# Designing a minibinder against the ATP synthase epsilon chain

The starting design is a 92-residue minibinder set against the ATP synthase epsilon chain from Gammaproteobacteria. All structures and binding changes here are computed, not measured.

Target sequence: MSLELTIVSTERSIYKGQVSAVFAVGREGGFEIRPGHSHFLTCIETGHIYYDEVGKKQRQGLFVQGGLLEATPTSVIAVLDTAILTSEIDEEKEKEAILKATAALKHSGKINYSAALSELKESTTKLAILKELMQRRKH

Starting binder: GPEIIAGQEPPPERKKNLKAALRKQRRFKRLAEENKIEVPEYNIALYGLQQAKKALGMKPFKNLSVKTKSGKEIPASDFPDDPDEFYRLITQ

The two are predicted to dock like this:
């Protein structure tokens, strides 16, 4: 059994295809959708979307920041404000951003604290996605 | 309605309308937050998805509804396009 997954953002169409599972982050935490899931509507928070394509072993993913999701027993649609493909994530840039945000939290004034927390969450999420999807076989 | 094709940039009018739909949902959410009114996640998502479906040329929700503060049912087919009007409607 499979779901028809459609992912679009305001800037582009990202994916349309058959998947066996979709994983996303909502207000109450992470959730998973499989074929036969009850009808479900939610807002998507800053986090990931992962999906497992039918007939493929490699899980796919993207960083998302704001959006909407509808699931039915046979379909999922995700409409996103911000979507960054795994291939678009610059690992070294995000590592540097984490160091900068962490330093800002130690020395921040009230205004900079909120921005530093947001940047930290964004970059740690992007690196977690890379780790999840780009695991290398150890020699 | 027109189909969504992965990897293609949508037509300019659809892109504009989709951006507007997401701004309407964000405006509604912001109105609730600024007035410290707790609105169910379902209401925010249903309103936003109804606006987005219109923008994408997708089949709109027919049989889904939200409840106002007083318990009145408002079907998705009756949602106003203006997020300020929708906010006032559901907080009655």
């Amino acid at each position: 059994m499979s779901l028809e997954l459609t992912i679009v953002s305001t800037e582009r169409s990202i994916y349309k295809g058959q998947v066996s599972a979709v994983f996303a982050v909502g207000r109450e935490g992470g959730f998973e959708i499989r074929p036969g899931h009850s009808h479900f509507l939610t807002c998507i928070e800053t986090g990931h979307i992962y999906y497992d394509e039918v007939g493929k072993k490699q899980r796919q993913g993207l960083f998302v920041q704001g959006g909407l999701l509808e699931a039915t027993p046979t379909s999922v649609i995700a409409v996103l404000d911000t979507a960054i493909l795994t291939s678009e994530i610059d690992e070294e840039k995000e590592k540097e951003a984490i160091l900068k945000a962490t330093a800002a939290l130690k020395h921040s004034g009230k205004i900079n604290y909120s921005a530093a927390l947001s940047e930290l969450k964004e970059s740690t999420t992007k690196l977690a996605i890379l780790k999840e999807l780009m695991q290398r076989r150890k020699h | 309605g027109p189909e969504i094709i992965a990897g293609q940039e949508p037509p300019p009018e659809r892109k504009k309308n989709l951006k507007a739909a997401l701004r309407k949902q964000r405006r509604f959410k912001r109105l609730a937050e600024e007035n410290k009114i707790e609105v169910p996640e379902y209401n925010i998502a249903l309103y936003g998805l109804q606006q987005a479906k219109k923008a994408l040329g997708m089949k709109p929700f027919k049989n889904l509804s939200v409840k106002t503060k007083s318990g009145k049912e408002i079907p998705a087919s009756d949602f106003p396009d203006d997020p300020d009007e929708f906010y006032r409607l559901i907080t009655q």

The binder's N-terminal loop runs along a target strand, where Gly7 and Gln8 form backbone hydrogen bonds with target Ser13. Helix 1 offers Lys15 and Lys19 to target Glu11, Arg26 to target Asp81, and Lys29 to target Glu45. Helix 2 lies across target Leu41, Cys43, Leu68 and Val79, and the following loop reaches target Ile77 and His39. Each round mutates the template, meaning the best design so far.

## Round 1: p.Tyr42Ile

According to the structural model, p.Tyr42Ile decreases binding. Both side chains in this helix 2 position touch target Leu41, but the smaller isoleucine may cover it less well. Elsewhere, binder Lys15 gains target Thr10 while binder Ile4 loses target Val8. The template keeps Tyr42.

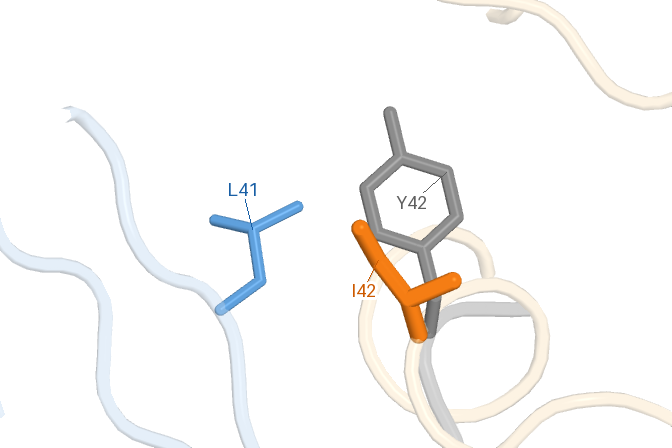
The p.Tyr42Ile site beside target Leu41, with the old side chain gray, the new one orange and target residues blue. Only one of the repeated predictions is pictured each time, with dashes for its possible hydrogen bonds; the discussion ignores those that don't recur across predictions.

## Round 2: p.Lys19Glu and p.Leu46Asp

The variant with p.Lys19Glu and p.Leu46Asp is predicted to engage the target far less strongly than the template. No reliable placement emerges. In the template, Lys19 of helix 1 touches target Thr10 and pairs with target Glu11, while Leu46 of helix 2 rests on target Leu41. Charge repulsion and a buried carboxylate are both plausible penalties. Neither mutation is kept.

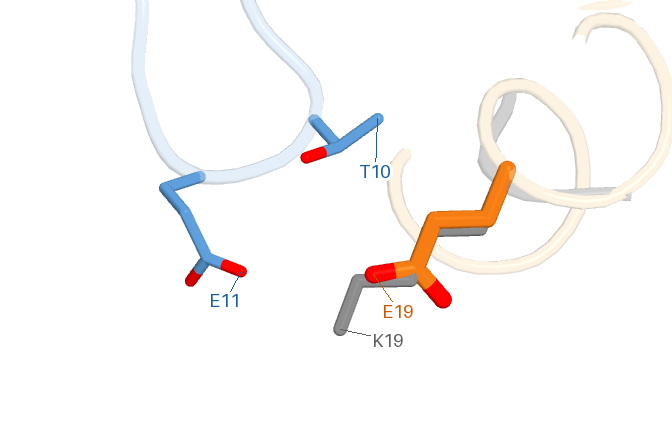
The p.Lys19Glu site with target Thr10 and Glu11.

## Round 3: p.Ile4Gln and p.Leu49Tyr

The expectation is that p.Ile4Gln with p.Leu49Tyr greatly weakens binding. The model cannot settle on a pose. Ile4, in the N-terminal loop, normally contacts target Thr6 and Val8, and Leu49 of helix 2 nestles among target Leu41, Leu68, Leu69 and Glu70. Glutamine is more polar and tyrosine bulkier, so either could be responsible. The template stands.

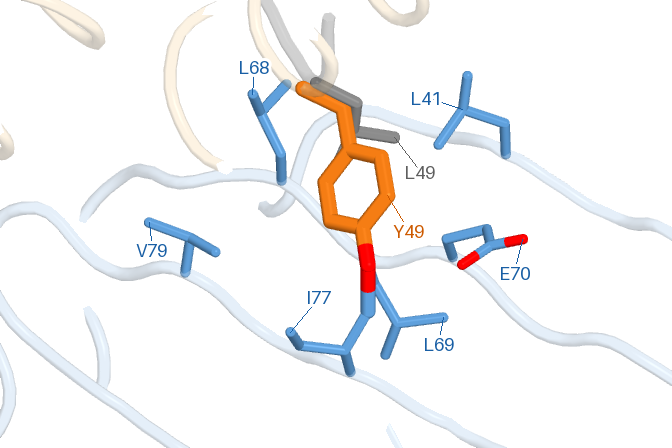
The p.Leu49Tyr site with target Leu41, Leu68, Leu69, Glu70, Ile77 and Val79.

## Round 4: p.Leu64Ile

The predicted effect of p.Leu64Ile is to weaken binding. Leucine in this loop leans on target His39, whereas isoleucine, branching closer to the backbone, only grazes it. Binder Ile4 and Ala6 also lose their hold on the target, a distant change that the local contacts do not explain. Leu64 stays.

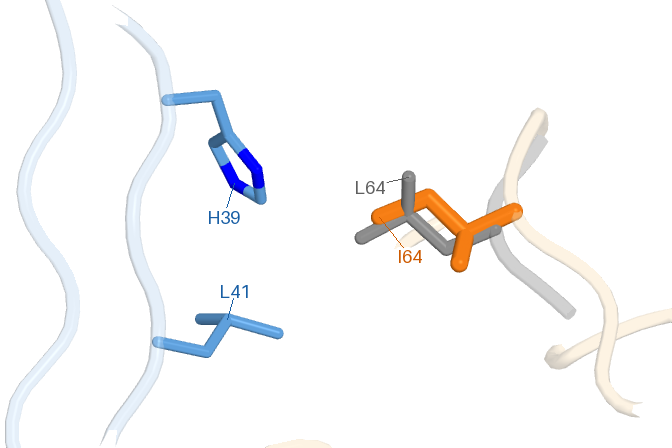
The p.Leu64Ile site with target His39 and Leu41.

## Round 5: p.Arg26Gly

With p.Arg26Gly, computed binding drops. The salt bridge from helix 1 to target Asp81 disappears, and nearby binder Leu22 loses target Leu68 and Val79. Glycine also tends to destabilize helices, so the cost may be structural as well as electrostatic. Arg26 is retained.

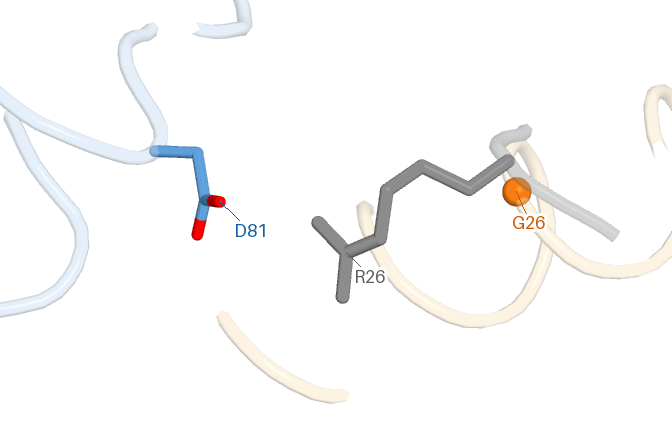
The p.Arg26Gly site with target Asp81.

## Round 6: p.Leu49His

Against the template, p.Leu49His likely loses on binding by a wide margin. Histidine keeps leucine's neighbours, target Leu41, Leu68, Leu69 and Glu70, and adds a hydrogen bond to the backbone of target Leu69. That bond apparently cannot repay the cost of placing a polar ring in a largely hydrophobic site. Leu49 remains.

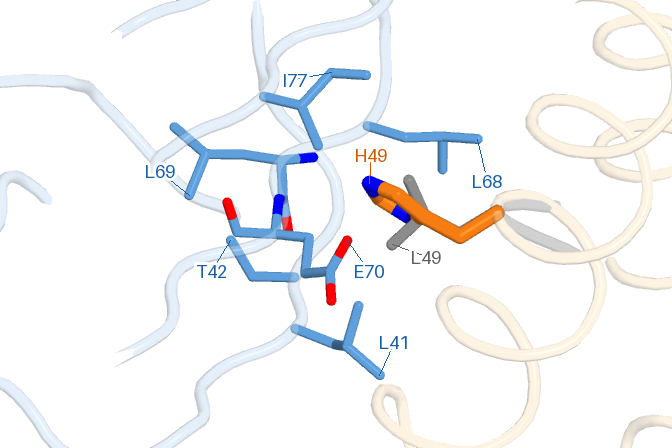
The p.Leu49His site with target Leu41, Thr42, Leu68, Leu69, Glu70 and Ile77.

## Round 7: p.Glu38Asp and p.Met58Arg

In the model, p.Glu38Asp with p.Met58Arg decreases binding. Both are loop positions, and residue 38 has no lasting target contact in either form. Arg58 preserves methionine's contact with target Ile77 and hydrogen-bonds to target Thr6, but brings positive charge near target Lys16. Binder Ile4 also loses target Thr6 and Val8. Arginine is the likelier cause, though it is not tested alone. Both mutations are dropped.

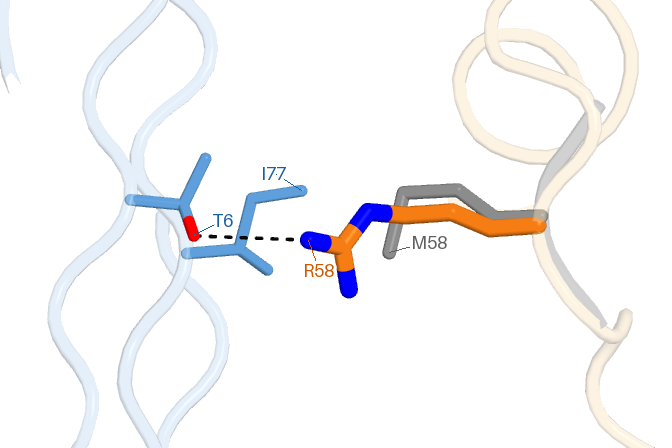
The p.Met58Arg site with target Thr6 and Ile77.

## Round 8: p.Leu46Lys

The p.Leu46Lys variant is predicted to engage the target much more weakly than the template. A charged side chain replaces the leucine that meets target Leu41, and no dependable pose is found. Together with the aspartate of round 2, this suggests that the position tolerates neither charge. The template is unchanged.

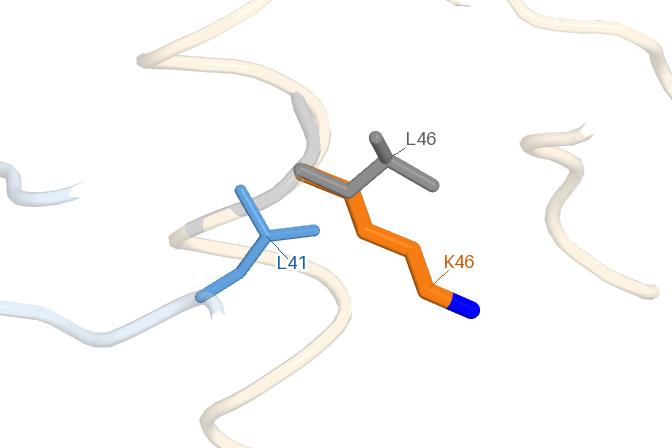
The p.Leu46Lys site with target Leu41.

## Round 9: p.Gln25Arg and p.Lys53Phe

The expectation is that p.Gln25Arg with p.Lys53Phe strengthens binding. In helix 1, Arg25 keeps glutamine's contact with target Leu68 and adds a salt bridge to target Asp81. In helix 2, Phe53 trades lysine's salt bridge with target Glu70 for packing against that residue and target Ile77. Binder Leu22 loses target Leu68. Either mutation could supply the gain, and both enter the new template.

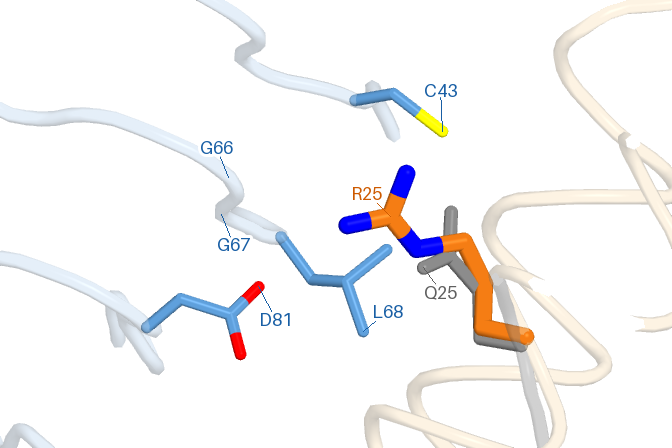
The p.Gln25Arg site with target Cys43, Gly66, Gly67, Leu68 and Asp81.

## Round 10: p.Arg25Met

What p.Arg25Met does to predicted binding is weaken it sharply. Methionine still touches target Leu68 but cannot pair with target Asp81. The pose shifts, and binder Ile4 leaves target Thr6 and Val8 for target Gln60, while binder Ala6 loses target Tyr15. Arginine's charge therefore seems important in this template, and Arg25 stays.

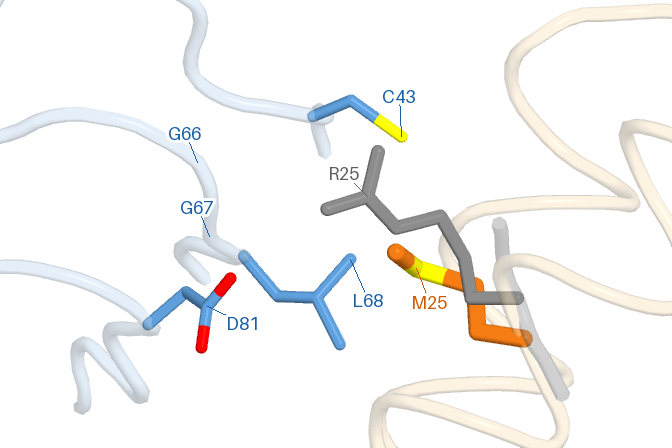
The p.Arg25Met site with target Cys43, Gly66, Gly67, Leu68 and Asp81.

## Round 11: p.Ile4Leu and p.Phe61Leu

Given p.Ile4Leu and p.Phe61Leu, modelled binding falls steeply. Leu4 fails to hold isoleucine's contacts with target Thr6 and Val8. In the loop after helix 2, Phe61 covers target Leu41 and Glu70, but Leu61 merely brushes the latter. Binder Phe53 also loses target Glu70. Preserving hydrophobicity without shape appears insufficient at one or both sites. Neither mutation is adopted.

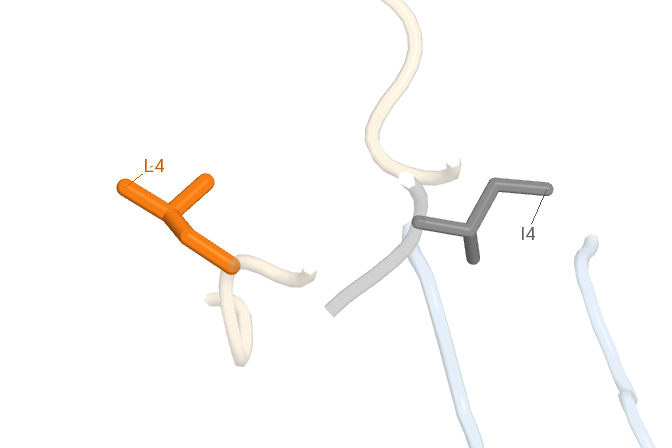
The p.Ile4Leu site, with the old binder laid onto the new pose and no target residue close enough to draw.

## Round 12: p.Glu41Lys and p.Phe61Trp

Against the template, p.Glu41Lys with p.Phe61Trp likely loses heavily on binding. The placement becomes uncertain. Binder Glu41, in helix 2, hydrogen-bonds to target Thr42 and the backbone of target Cys43, and lysine cannot accept such bonds. Tryptophan may also crowd the space beside target Leu41 and Glu70. The effects cannot be separated, and the template stands.

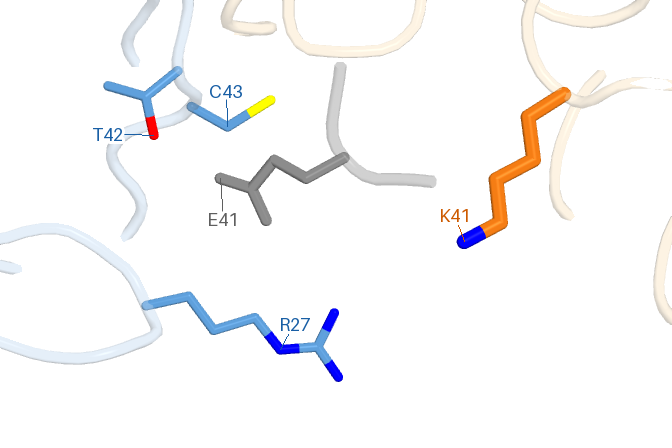
The p.Glu41Lys variant laid onto the template's pose, with target Arg27, Thr42 and Cys43.

## Round 13: p.Gly7Trp and p.Phe53Leu

According to the model, p.Gly7Trp with p.Phe53Leu greatly decreases binding. Trp7 spreads over target Thr6, Val8, Ser13, Tyr15 and Lys16, but glycine's backbone bond to target Ser13 is gone, as are the contacts of binder Ile4 and Ala6. Leu53 gives up target Glu70 and scarcely reaches target Ile77. The large ring may displace more than it contributes, though the smaller residue 53 could also be costly. Both mutations are discarded.

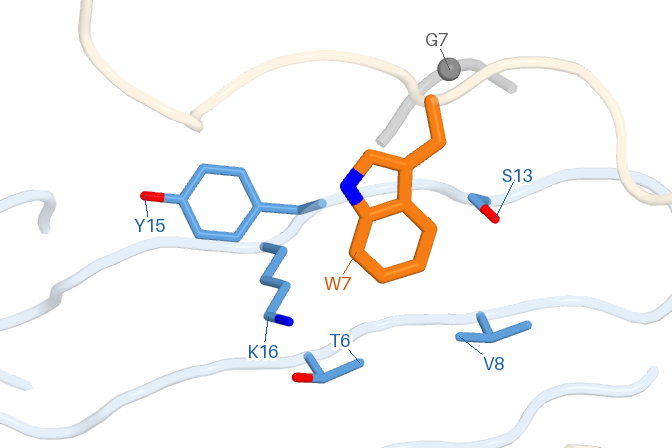
The p.Gly7Trp site with target Thr6, Val8, Ser13, Tyr15 and Lys16.

## Round 14: p.Glu9Gln and p.Leu64Ser

The variant carrying p.Glu9Gln and p.Leu64Ser is predicted to bind far less strongly than the template. It yields no trustworthy pose. Both loop residues sit at the fringe of the template's interface, Glu9 near target Glu11 and Leu64 near target His39 and Leu41. Such light contacts do not explain so large a loss. Neither mutation is kept.

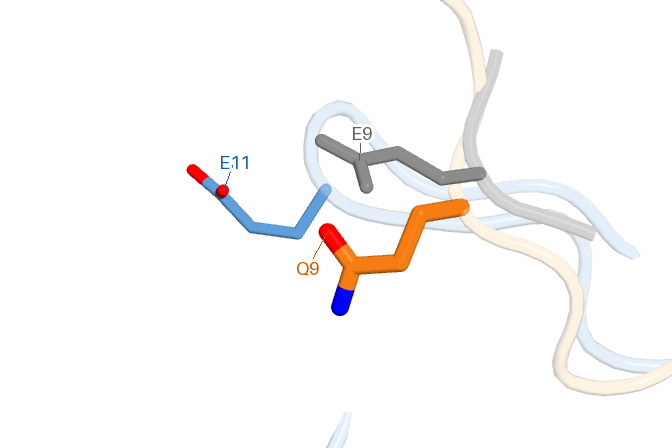
The p.Glu9Gln site with target Glu11.

## Round 15: p.Leu49Trp

The expectation is that p.Leu49Trp severely weakens binding. Leucine fits among target Leu41, Leu68 and Glu70, whereas tryptophan leaves the model without a credible complex. As with tyrosine and histidine, a rigid ring probably suits this site poorly, whatever its polarity. Leu49 remains.

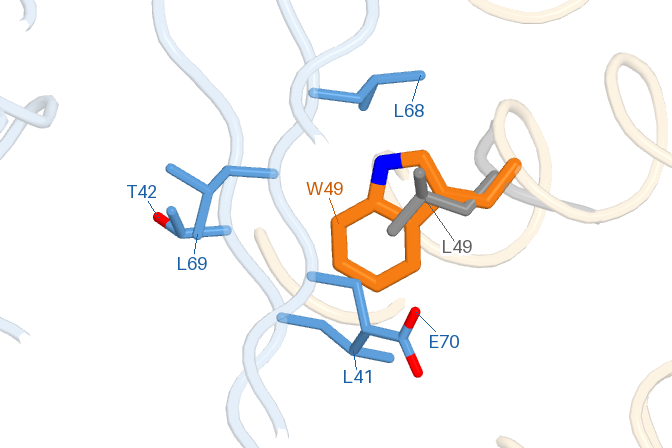
The p.Leu49Trp variant laid onto the template's pose, with target Leu41, Thr42, Leu68, Leu69 and Glu70.

## Round 16: p.Glu9Gln and p.Gly48Asp

The computed effect of p.Glu9Gln with p.Gly48Asp is much weaker binding. The pose is again unresolved. Gly48 of helix 2 lies just within reach of target Leu68, so aspartate would add bulk and charge beside a hydrophobic surface. However, the mutation near target Glu11 is shared with round 14 and cannot be excluded as a cause. The template is unchanged.

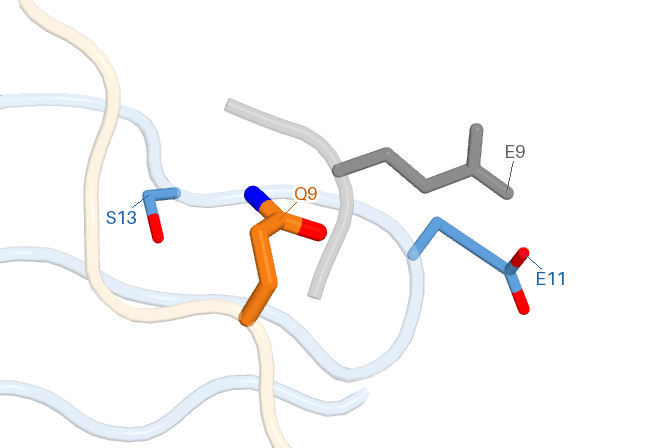
The p.Glu9Gln site with target Glu11 and Ser13, the variant laid onto the template's pose.

## Round 17: p.Pro10Phe

With p.Pro10Phe, predicted binding rises. Proline in the N-terminal loop touches target Glu11 and Arg12. Phenylalanine keeps these, extends to target Val8 and Ser13, and forms a backbone hydrogen bond with target Glu11. It plausibly helps through both its ring and the backbone NH that proline lacks. Binder Leu22 gains target Thr10, although it and binder Leu18 lose target Val79. This variant becomes the template.

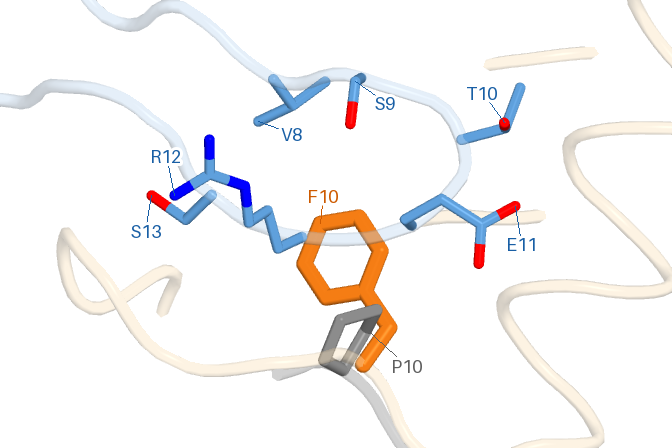
The p.Pro10Phe site with target Val8, Ser9, Thr10, Glu11, Arg12 and Ser13.

## What the target wants from a binder

The best design carries p.Pro10Phe, p.Gln25Arg and p.Lys53Phe. It has a confidently modelled interface and is predicted to bind far better than the starting design.

Final binder: GPEIIAGQEFPPERKKNLKAALRKRRRFKRLAEENKIEVPEYNIALYGLQQAFKALGMKPFKNLSVKTKSGKEIPASDFPDDPDEFYRLITQ

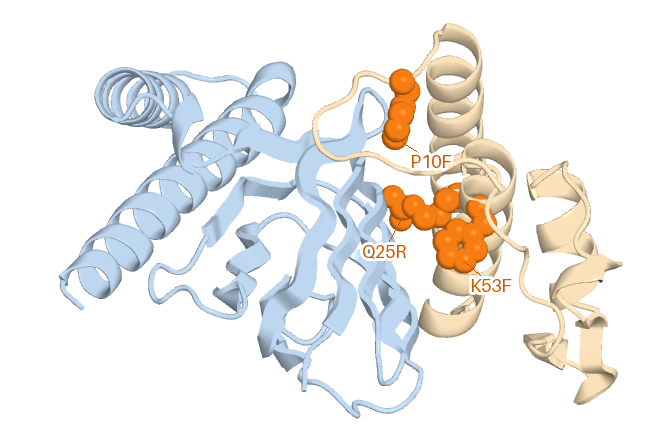
The final complex, with the target pale blue, the binder pale orange and side chains that differ from the start as orange spheres.

The predictions favor hydrophobic side chains of matching shape around target Leu41 and Leu68, particularly binder Leu46 and Leu49, supported by Tyr42. Binder Phe53 and Met58 cover target Ile77, Phe61 covers target Leu41 and Glu70, and Leu64 meets target His39, although of these only position 64 is tested alone.

They also favor positive charge on helix 1, especially Arg25 and Arg26 facing target Asp81, with lysines retained opposite target Glu11 and Glu45. The N-terminal loop does best with backbone hydrogen bonds to target Glu11 and Ser13 and phenylalanine at position 10.

The predictions disfavor charge at binder position 46, rings at 49, and removal of either arginine's salt bridge. Paired mutations suggest, less firmly, avoiding bulk at 7, acid at 19 or 48, and positive charge at 41 or 58. An added contact appears useful only when the surrounding fit and chemistry are preserved.